The starting design is a 93-residue minibinder modelled against a putative restriction endonuclease domain-containing protein from Cyanobacteriota.

Target: MTINPVLKPVSQIMLAPGSVVTIPNITWLEFESILQELGEKRRTRIAYSNSTLEIMVPLPEHERPKDLISDIVKILLKSAGRRYEPFGSTTFKGEGAAGVEPDACFYILNYQRMIGRRRLQPDAPPPDLAIETDVTSKTTIDAYKIIGVPEVWVYDSGRLRIYLLQDGEYVESDISPNFPEIAIAQLIPATVERAWQVGNLQALEEFESAIG

Starting design: RRRRRRYFRLSLIQRDGDSFRAFRFDFDEDGDLDRIILYFFPNIDEARAFLEELKDDNDDDDDRERIDAMLEFLDDVEAGRRPTDDDLRRYFR

The predicted pose of the binder on its target:
């Protein structure tokens, strides 16, 4: 007589668009296997730190502020004659301990090291600026801290917060060291709000004129 | 290649000792993730049985090939062979 075991899941997690799920007790090998399996064309965003995996299922309507804020950063850098390399859709990793995919990110100080790179290399530095356009979790912030991203912006509910890495901890700042003469915390939310009223192109043109 | 139906992706990894854990990601017809299923297998025989049943219930050639690659991974683990980086990319693509 053969006994056929009934294989049962240990848990099931139902997801709706916009959900964030947290899975504890995930090893680094499990995190890497999950990243490999989901691939680069995934529609979810993943963060990992402190043996905790976080998966966010995006809402399509949250993409417009991300794109607009990225465009504003590019305008600011170009108007100051400063070079940069953006690096999207990439999970950054910290030595067997952390992983995170920013909504947007920029190499500014380290731009030269990233010229011509089509994929992230193991020796690549962290980005100089990472941008999050939704509520940021502890798992995500701790991942940035472990990886060593010096400046993280969090745009949420019409407000931009600037976090600077100092002595292994993030400290909120009113000033971006990358744009010290620009009132980023006021201008970006104002431009995002304006874009909802008049559309992206007109809002960006108005922004560009104002920094002139 | 267009998506006409729901599909899944599967990650399988050996845990402490002879146990395994699997993560199954279910996607809807639009390609959106809508379910995560976690499995624990106390030994390699149960992990193998799960994959064989999954393959028997699947008629998509690409999915069957991916499941076969995972079964090969289990064969290599049982034989004590250490997979190379190229082997890992093949098992879990």
């Amino acid at each position: 007589m053969t006994i056929n075991p009934v294989l049962k899941p240990v848990s099931q997690i139902m997801l709706a668009p916009g959900s964030v799920v947290t899975i504890p007790n995930i090893t680094w090998l499990e995190f890497e296997s999950i990243l490999q399996e989901l691939g680069e064309k995934r529609r979810t965003r993943i963060a990992y730190s402190n043996s905790t995996l976080e998966i966010m299922v995006p809402l399509p309507e949250h993409e417009r502020p991300k794109d607009l804020i990225s465009d504003i950063v590019k305008i600011l850098l170009k108007s100051a004659g400063r070079r940069y390399e953006p690096f999207g859709s990439t999970t950054f990793k910290g030595e067997g301990a952390a992983g995170v995919e920013p909504d947007a990110c920029f190499y500014i100080l380290n731009y030269q090291r990233m010229i011509g790179r089509r994929r992230l290399q193991p020796d690549a530095p962290p980005p100089d600026l990472a941008i999050e356009t939704d509520v940021t979790s502890k798992t995500t912030i701790d991942a940035y801290k472990i990886i060593g991203v010096p400046e993280v912006w969090v745009y949420d509910s019409g407000r931009l917060r600037i976090y600077l890495l100092q002595d292994g901890e993030y400290v909120e700042s009113d000033i971006s060291p990358n744009f010290p003469e620009i009132a980023i915390a006021q201008l970006i939310p104002a431009t995002v709000e304006r874009a909802w009223q008049v559309g992206n192109l007109q809002a960006l043109e108005e922004f560009e004129s104002a920094i002139g | 290649r267009r998506r006409r139906r729901r599909y899944f992706r599967l990650s399988l990894i050996q845990r402490d000792g002879d146990s395994f854990r699997a993560f199954r990601f279910d996607f809807d017809e639009d390609g959106d993730l809508d379910r995560i299923i976690l499995y624990f297998f106390p030994n390699i025989d149960e992990a193998r049985a799960f994959l064989e049943e999954l393959k028997d219930d699947n008629d998509d050639d690409d999915d069957r090939e991916r499941i076969d690659a995972m079964l090969e991974f289990l064969d290599d683990v049982e034989a004590g062979r250490r997979p190379t980086d190229d082997d890992l990319r093949r098992y879990f693509r």

All structures and binding outcomes here are computed predictions; none comes from an assay.

The binder's third strand pairs backbone to backbone with the target strand running from Val10 to Leu15. Its first two strands rest on a target helix, where binder Phe23 and Phe25 cover Ile34, and binder Arg15 and Arg21 form salt bridges with Glu30. Each candidate adds substitutions to the running best and is compared with it.

Q: Binder Gly31 grazes target Arg43, while binder Ile36 pairs with the target's Ile13 backbone and packs against its Leu15. Can G31F/I36V be regarded as beneficial for engaging the target?

A: No, it is predicted to be very detrimental, with no reliable binding arrangement. The loop may need glycine's flexibility, or valine may be too short for the packing.

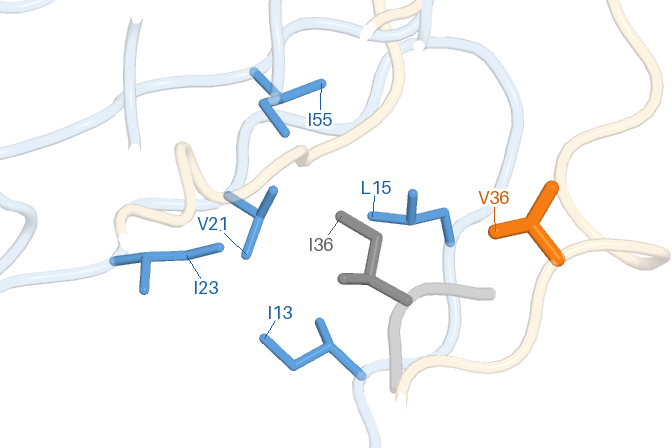
I36V laid onto the earlier pose near target Ile13, Leu15 and Ile55, with the old side chain gray, the new one orange and target residues blue. Throughout, dashed lines are the polar contacts of just the one model drawn; some don't hold up in repeat predictions, and the text doesn't count them.

Q: Binder Asp34 pairs with the backbone of target Leu15, and binder Ile37 lies against target Pro9 and Gln12. Verdict on D34T/I37D?

A: Beneficial in the model, so this becomes the running best. Thr34 keeps the pairing, and Asp37 adds a hydrogen bond to Gln12, although binder Arg9 loses its salt bridge to target Glu37. The new bond may help, as may threonine's preference for strands.

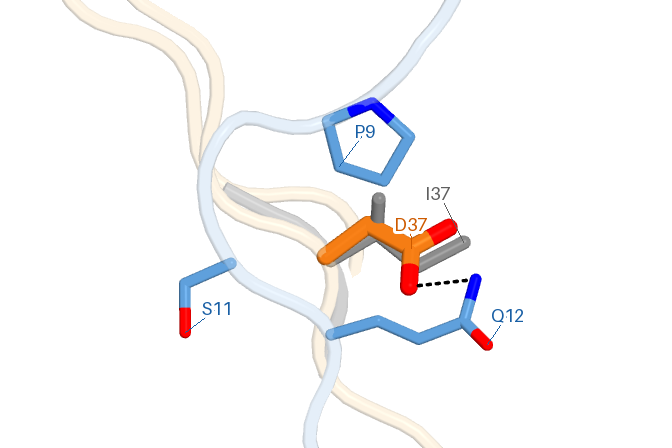
I37D beside target Pro9, Ser11 and Gln12.

Q: Binder Phe27 touches target Leu38, and binder Tyr39 rests on target Lys8 and Pro9. Please excuse the basic question, but what does F27W/Y39F do to affinity?

A: It sharply reduces predicted affinity, and the complex cannot be modelled with confidence. Tryptophan may be too bulky, or the tyrosine hydroxyl may matter.

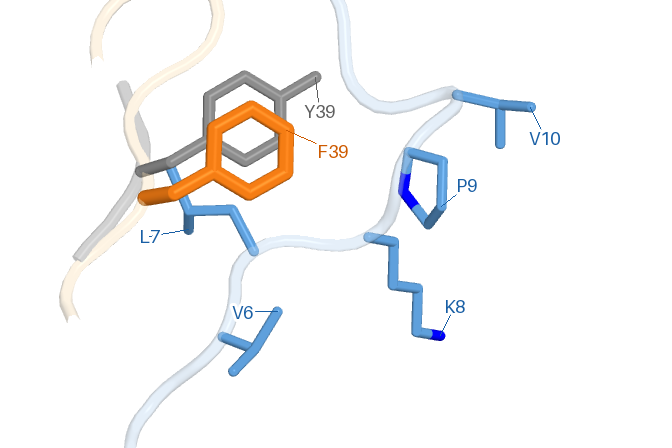
Y39F near target Leu7, Lys8 and Pro9.

Q: Binder Arg9 now only brushes target Glu37, and binder Phe27 still meets target Leu38. Can R9Y/F27V be considered beneficial?

A: No, it is predicted to be inconsequential and is not kept. Tyr9 packs against target Glu37 and Leu38, Val27 makes no lasting contact, and binder Arg6 gains a salt bridge to Glu37. Gains and losses may cancel.

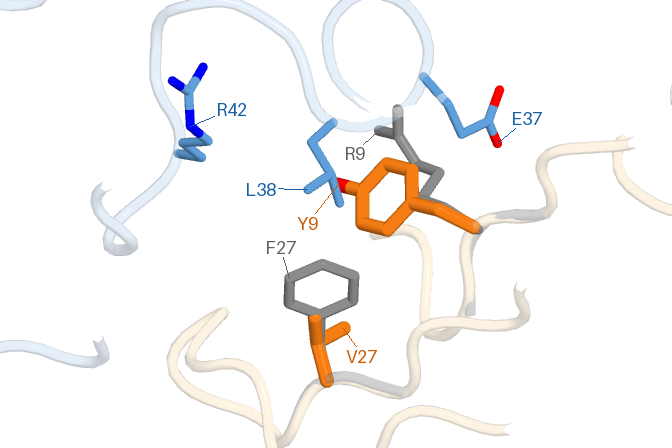
R9Y/F27V near target Glu37, Leu38 and Arg42.

Q: Binder Ser11 hydrogen-bonds to target Ser33 and touches Ile34, while binder Ile36 sits against target Leu15. Verdict on S11Q/I36R?

A: Strongly detrimental by prediction, with no dependable docking. Arginine brings a charge into hydrophobic surroundings, a plausible cause, though glutamine could contribute.

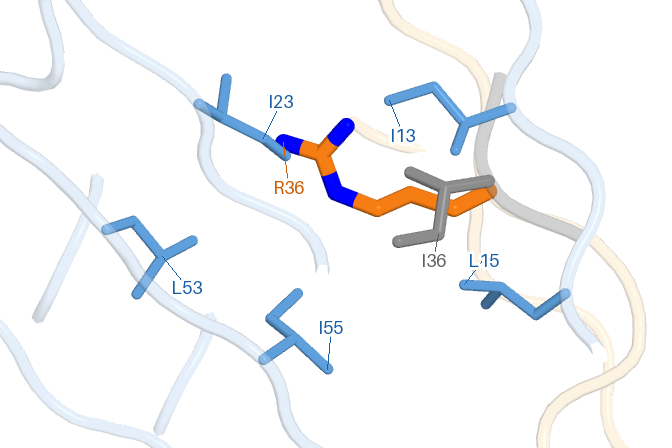
I36R laid onto the earlier pose near target Leu15, Ile23 and Ile55.

Q: Binder Arg21 bonds to target Glu30 and the backbone of Asn25, and binder Glu53 skims target Asn4 and Leu7. What does R21K/E53L do to affinity?

A: It reduces predicted affinity. Leu53 packs against Leu7, and Lys21 keeps the salt bridge but loses the Asn25 hydrogen bond. Arginine's broad, forked tip may be better at reaching both partners.

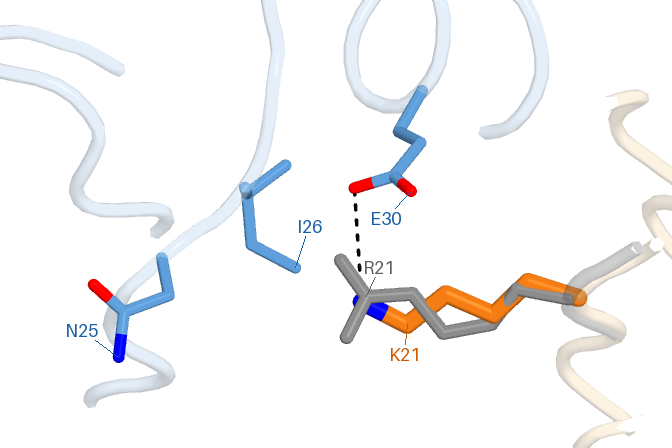
R21K beside target Asn25, Ile26 and Glu30.

Q: Binder Phe25 covers target Ile34 and Leu38, and binder Ile36 contacts target Ile13 and Leu15. Can F25I/I36M be regarded as beneficial?

A: No, it is modelled as detrimental. Ile25 keeps the same partners. Met36 retains the backbone pairing but packs against target Ile55 instead of Leu15, and binder Asp37 loses its bond to Gln12. Shape probably matters here as well as hydrophobicity.

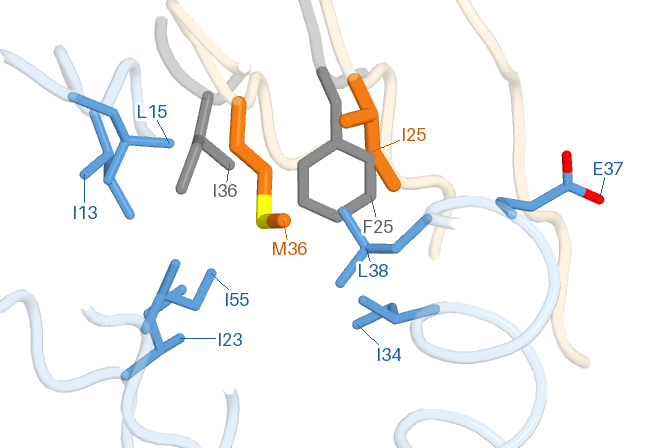
F25I/I36M among target Leu15, Ile34, Leu38 and Ile55.

Q: Binder Arg9 lightly touches target Glu37, as binder Glu53 does target Asn4 and Leu7. Verdict on R9Y/E53D?

A: Heavily detrimental in the prediction, which finds no convincing complex. R9Y was tolerated alongside F27V, so suspicion falls on Asp53, which is shorter than glutamate and less suited to a helix.

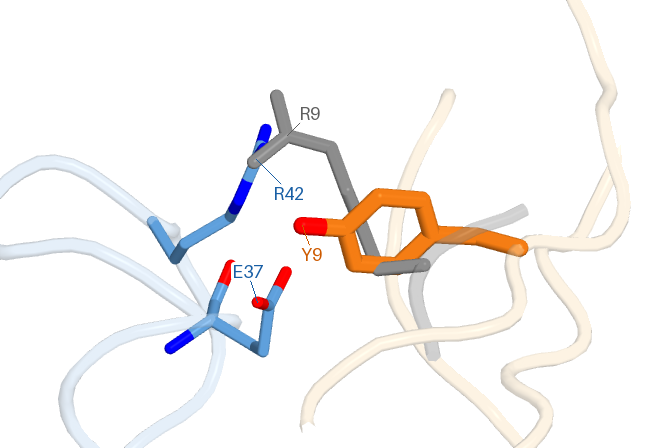
R9Y laid onto the earlier pose near target Glu37 and Arg42.

Q: Binder Leu10 grazes target Glu37, and binder Phe23 sits on target Ile26 and Ile34. Please excuse the basic question, but what does L10Y/F23I do to affinity?

A: It greatly reduces predicted affinity. Tyr10 adds no firm contact, Ile23 no longer reaches Ile26, and binder Ser11 and Ile13 stop packing against target Ser33. The phenyl ring may be needed to span this patch.

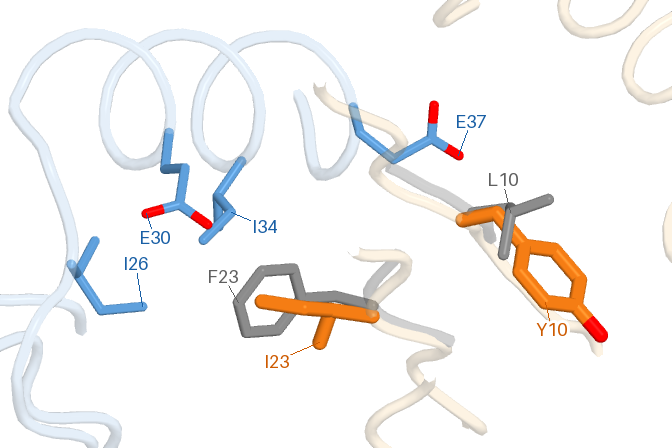
L10Y/F23I near target Ile26, Glu30, Ile34 and Glu37.

Q: Binder Ser11 hydrogen-bonds to target Ser33, and binder Arg35 lies over target Gln12 and Met14. Can S11M/R35Y be considered beneficial?

A: No, it is computed to be inconsequential and is set aside. Tyr35 keeps both partners, while Met11 has no stable contact. The binder shifts, its Arg9 regaining the salt bridge to target Glu37, which may help offset losses around target Glu30 and Ser33.

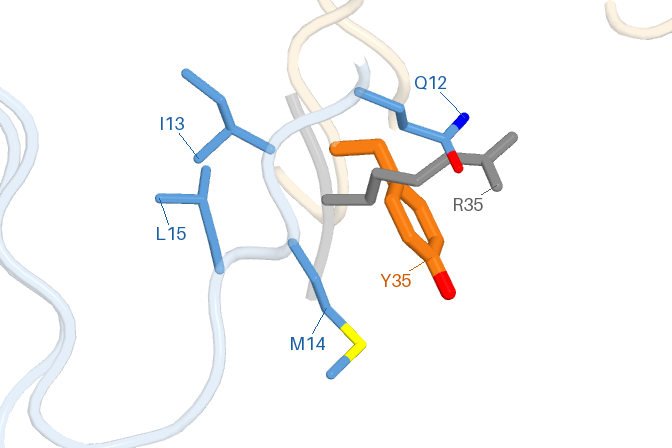
R35Y beside target Gln12 and Met14.

Q: Binder Arg15 forms a salt bridge with target Glu30, and binder Leu33 nestles against target Leu15 and Val57. Verdict on R15H/L33F?

A: Severely detrimental in the model, with no trustworthy placement. Histidine, shorter and mostly uncharged, probably cannot sustain the salt bridge, and phenylalanine may crowd the leucine's site.

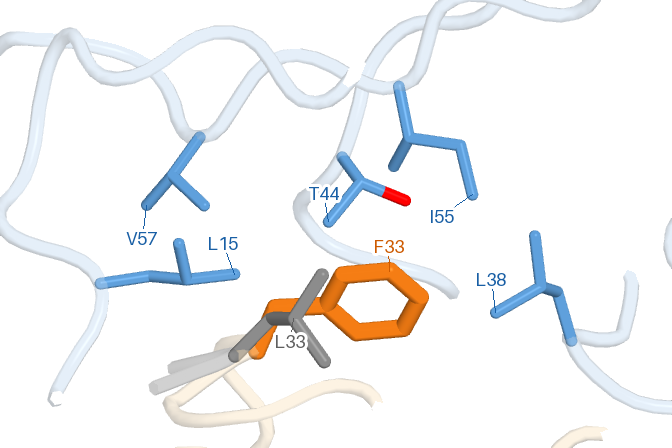
L33F near target Leu15, Thr44 and Val57.

Q: Binder Tyr39 packs against target Lys8 and Pro9, and binder Phe92 just reaches target Gln36 and Glu37. What does Y39H/F92Y do to affinity?

A: Predicted affinity falls steeply. The binder moves: His39 only brushes target Val6 and Val10, and Tyr92 hydrogen-bonds to target Glu30. Both candidates replacing Tyr39 fare badly, suggesting that it helps seat the strand, though neither isolates it.

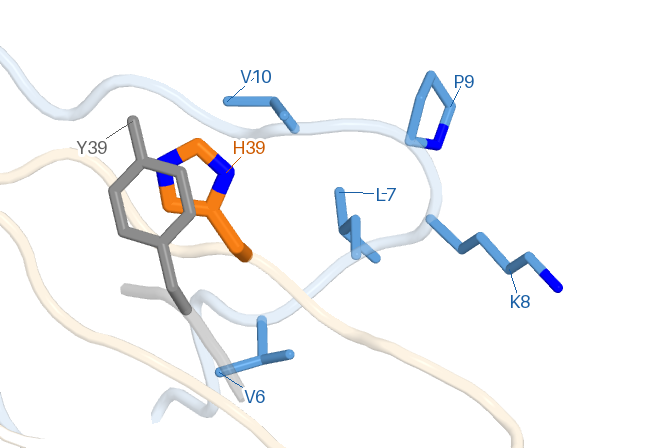
Y39H near target Val6, Lys8, Pro9 and Val10.

Q: Binder Asp32 makes a salt bridge with target Arg43, and binder Leu38 pairs with the backbone of target Val10 and Ser11. Can D32Y/L38I be regarded as beneficial?

A: Yes, it is predicted to be beneficial and becomes the running best. Tyr32 trades the salt bridge for packing against target Pro17, Arg43 and Val57. Ile38 keeps the pairing and packs against target Val10 and Ile23 as well as Ser11. Broader nonpolar contact probably helps, but the credit cannot be divided.

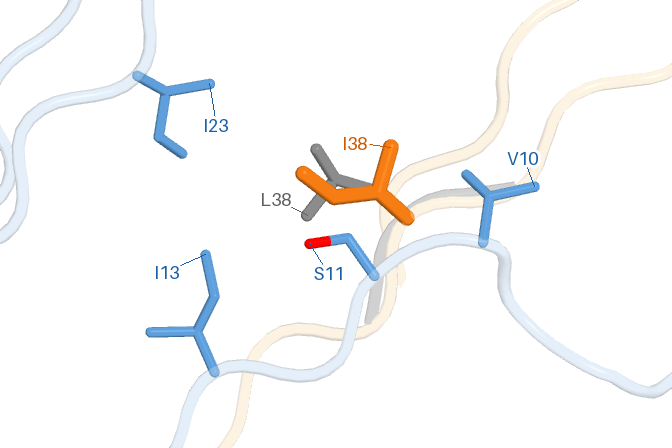
L38I among target Val10, Ser11, Ile13 and Ile23.

Q: Binder Arg35 rests on target Met14, and binder Asp85 has no lasting contact with the target. Verdict on R35K/D85P?

A: Neutral by prediction, so it is not carried forward. Lys35 touches target Gln12 and Met14, while Pro85 stays off the interface. With tyrosine also tolerated, position 35 seems permissive.

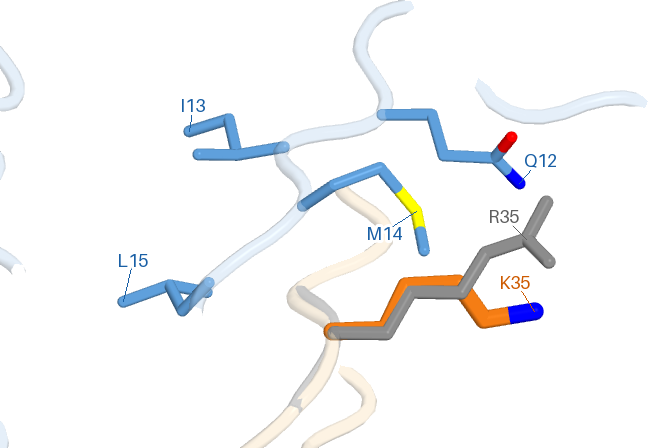
R35K beside target Gln12 and Met14.

Q: Binder Arg21 holds target Asn25 and Glu30, and binder Tyr32 covers target Pro17, Arg43 and Val57. What does R21Y/Y32F do to affinity?

A: It reduces predicted affinity drastically, and no credible complex emerges. Tyrosine cannot form the Glu30 salt bridge, a likely cause, though the hydroxyl removed at 32 may also count.

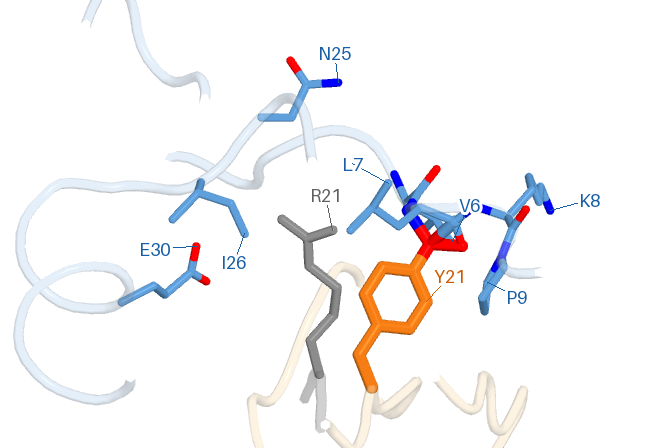
R21Y shown with target Asn25, Ile26 and Glu30.

Q: Binder Phe25 lies on target Ile34 and Leu38, and binder Phe27 on target Leu38 and Lys41. Can F25R/F27D be considered beneficial?

A: No, it is predicted to be highly detrimental, leaving the binder's placement uncertain. Charged groups probably suit this hydrophobic patch poorly.

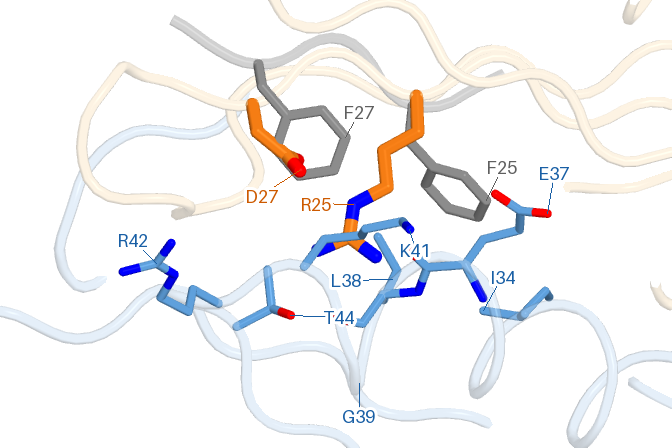
F25R/F27D laid onto the earlier pose near target Ile34, Leu38 and Lys41.

The overall best design carries D32Y/D34T/I37D/L38I. It is predicted to bind far better than the starting design, with a confidently modelled interface.

Final design: RRRRRRYFRLSLIQRDGDSFRAFRFDFDEDGYLTRIDIYFFPNIDEARAFLEELKDDNDDDDDRERIDAMLEFLDDVEAGRRPTDDDLRRYFR

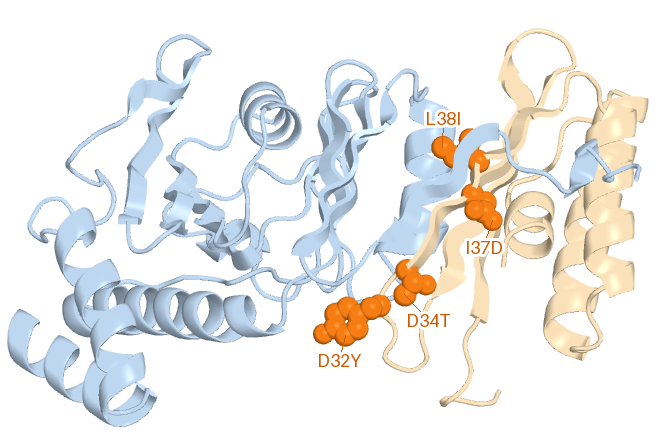
The whole final complex, with the target pale blue, the binder pale orange and side chains that differ from the start as orange spheres.

The predictions favor a binder that pairs with the target's Val10 to Leu15 strand through its own positions 34, 36 and 38, with threonine at 34 and isoleucine at the other two. Around these, they favor binder Asp37 bonding to target Gln12, Tyr39 over target Lys8 and Pro9, Leu33 against target Leu15, and Tyr32 over target Pro17, Arg43 and Val57. On the target helix, they favor binder Phe23 and Phe25 covering Ile34 and its hydrophobic neighbors, with binder Arg15 and Arg21 holding Glu30 and the nearby Asn25 backbone.

Binder position 35 looks flexible, and 9, 11 and 27 tolerate some changes. The predictions disfavor charges on the hydrophobic patches, smaller side chains at 23 or 25, and replacing Ile36, Tyr39, Glu53 or either arginine facing Glu30. Because substitutions come in pairs, each single-position preference remains an inference.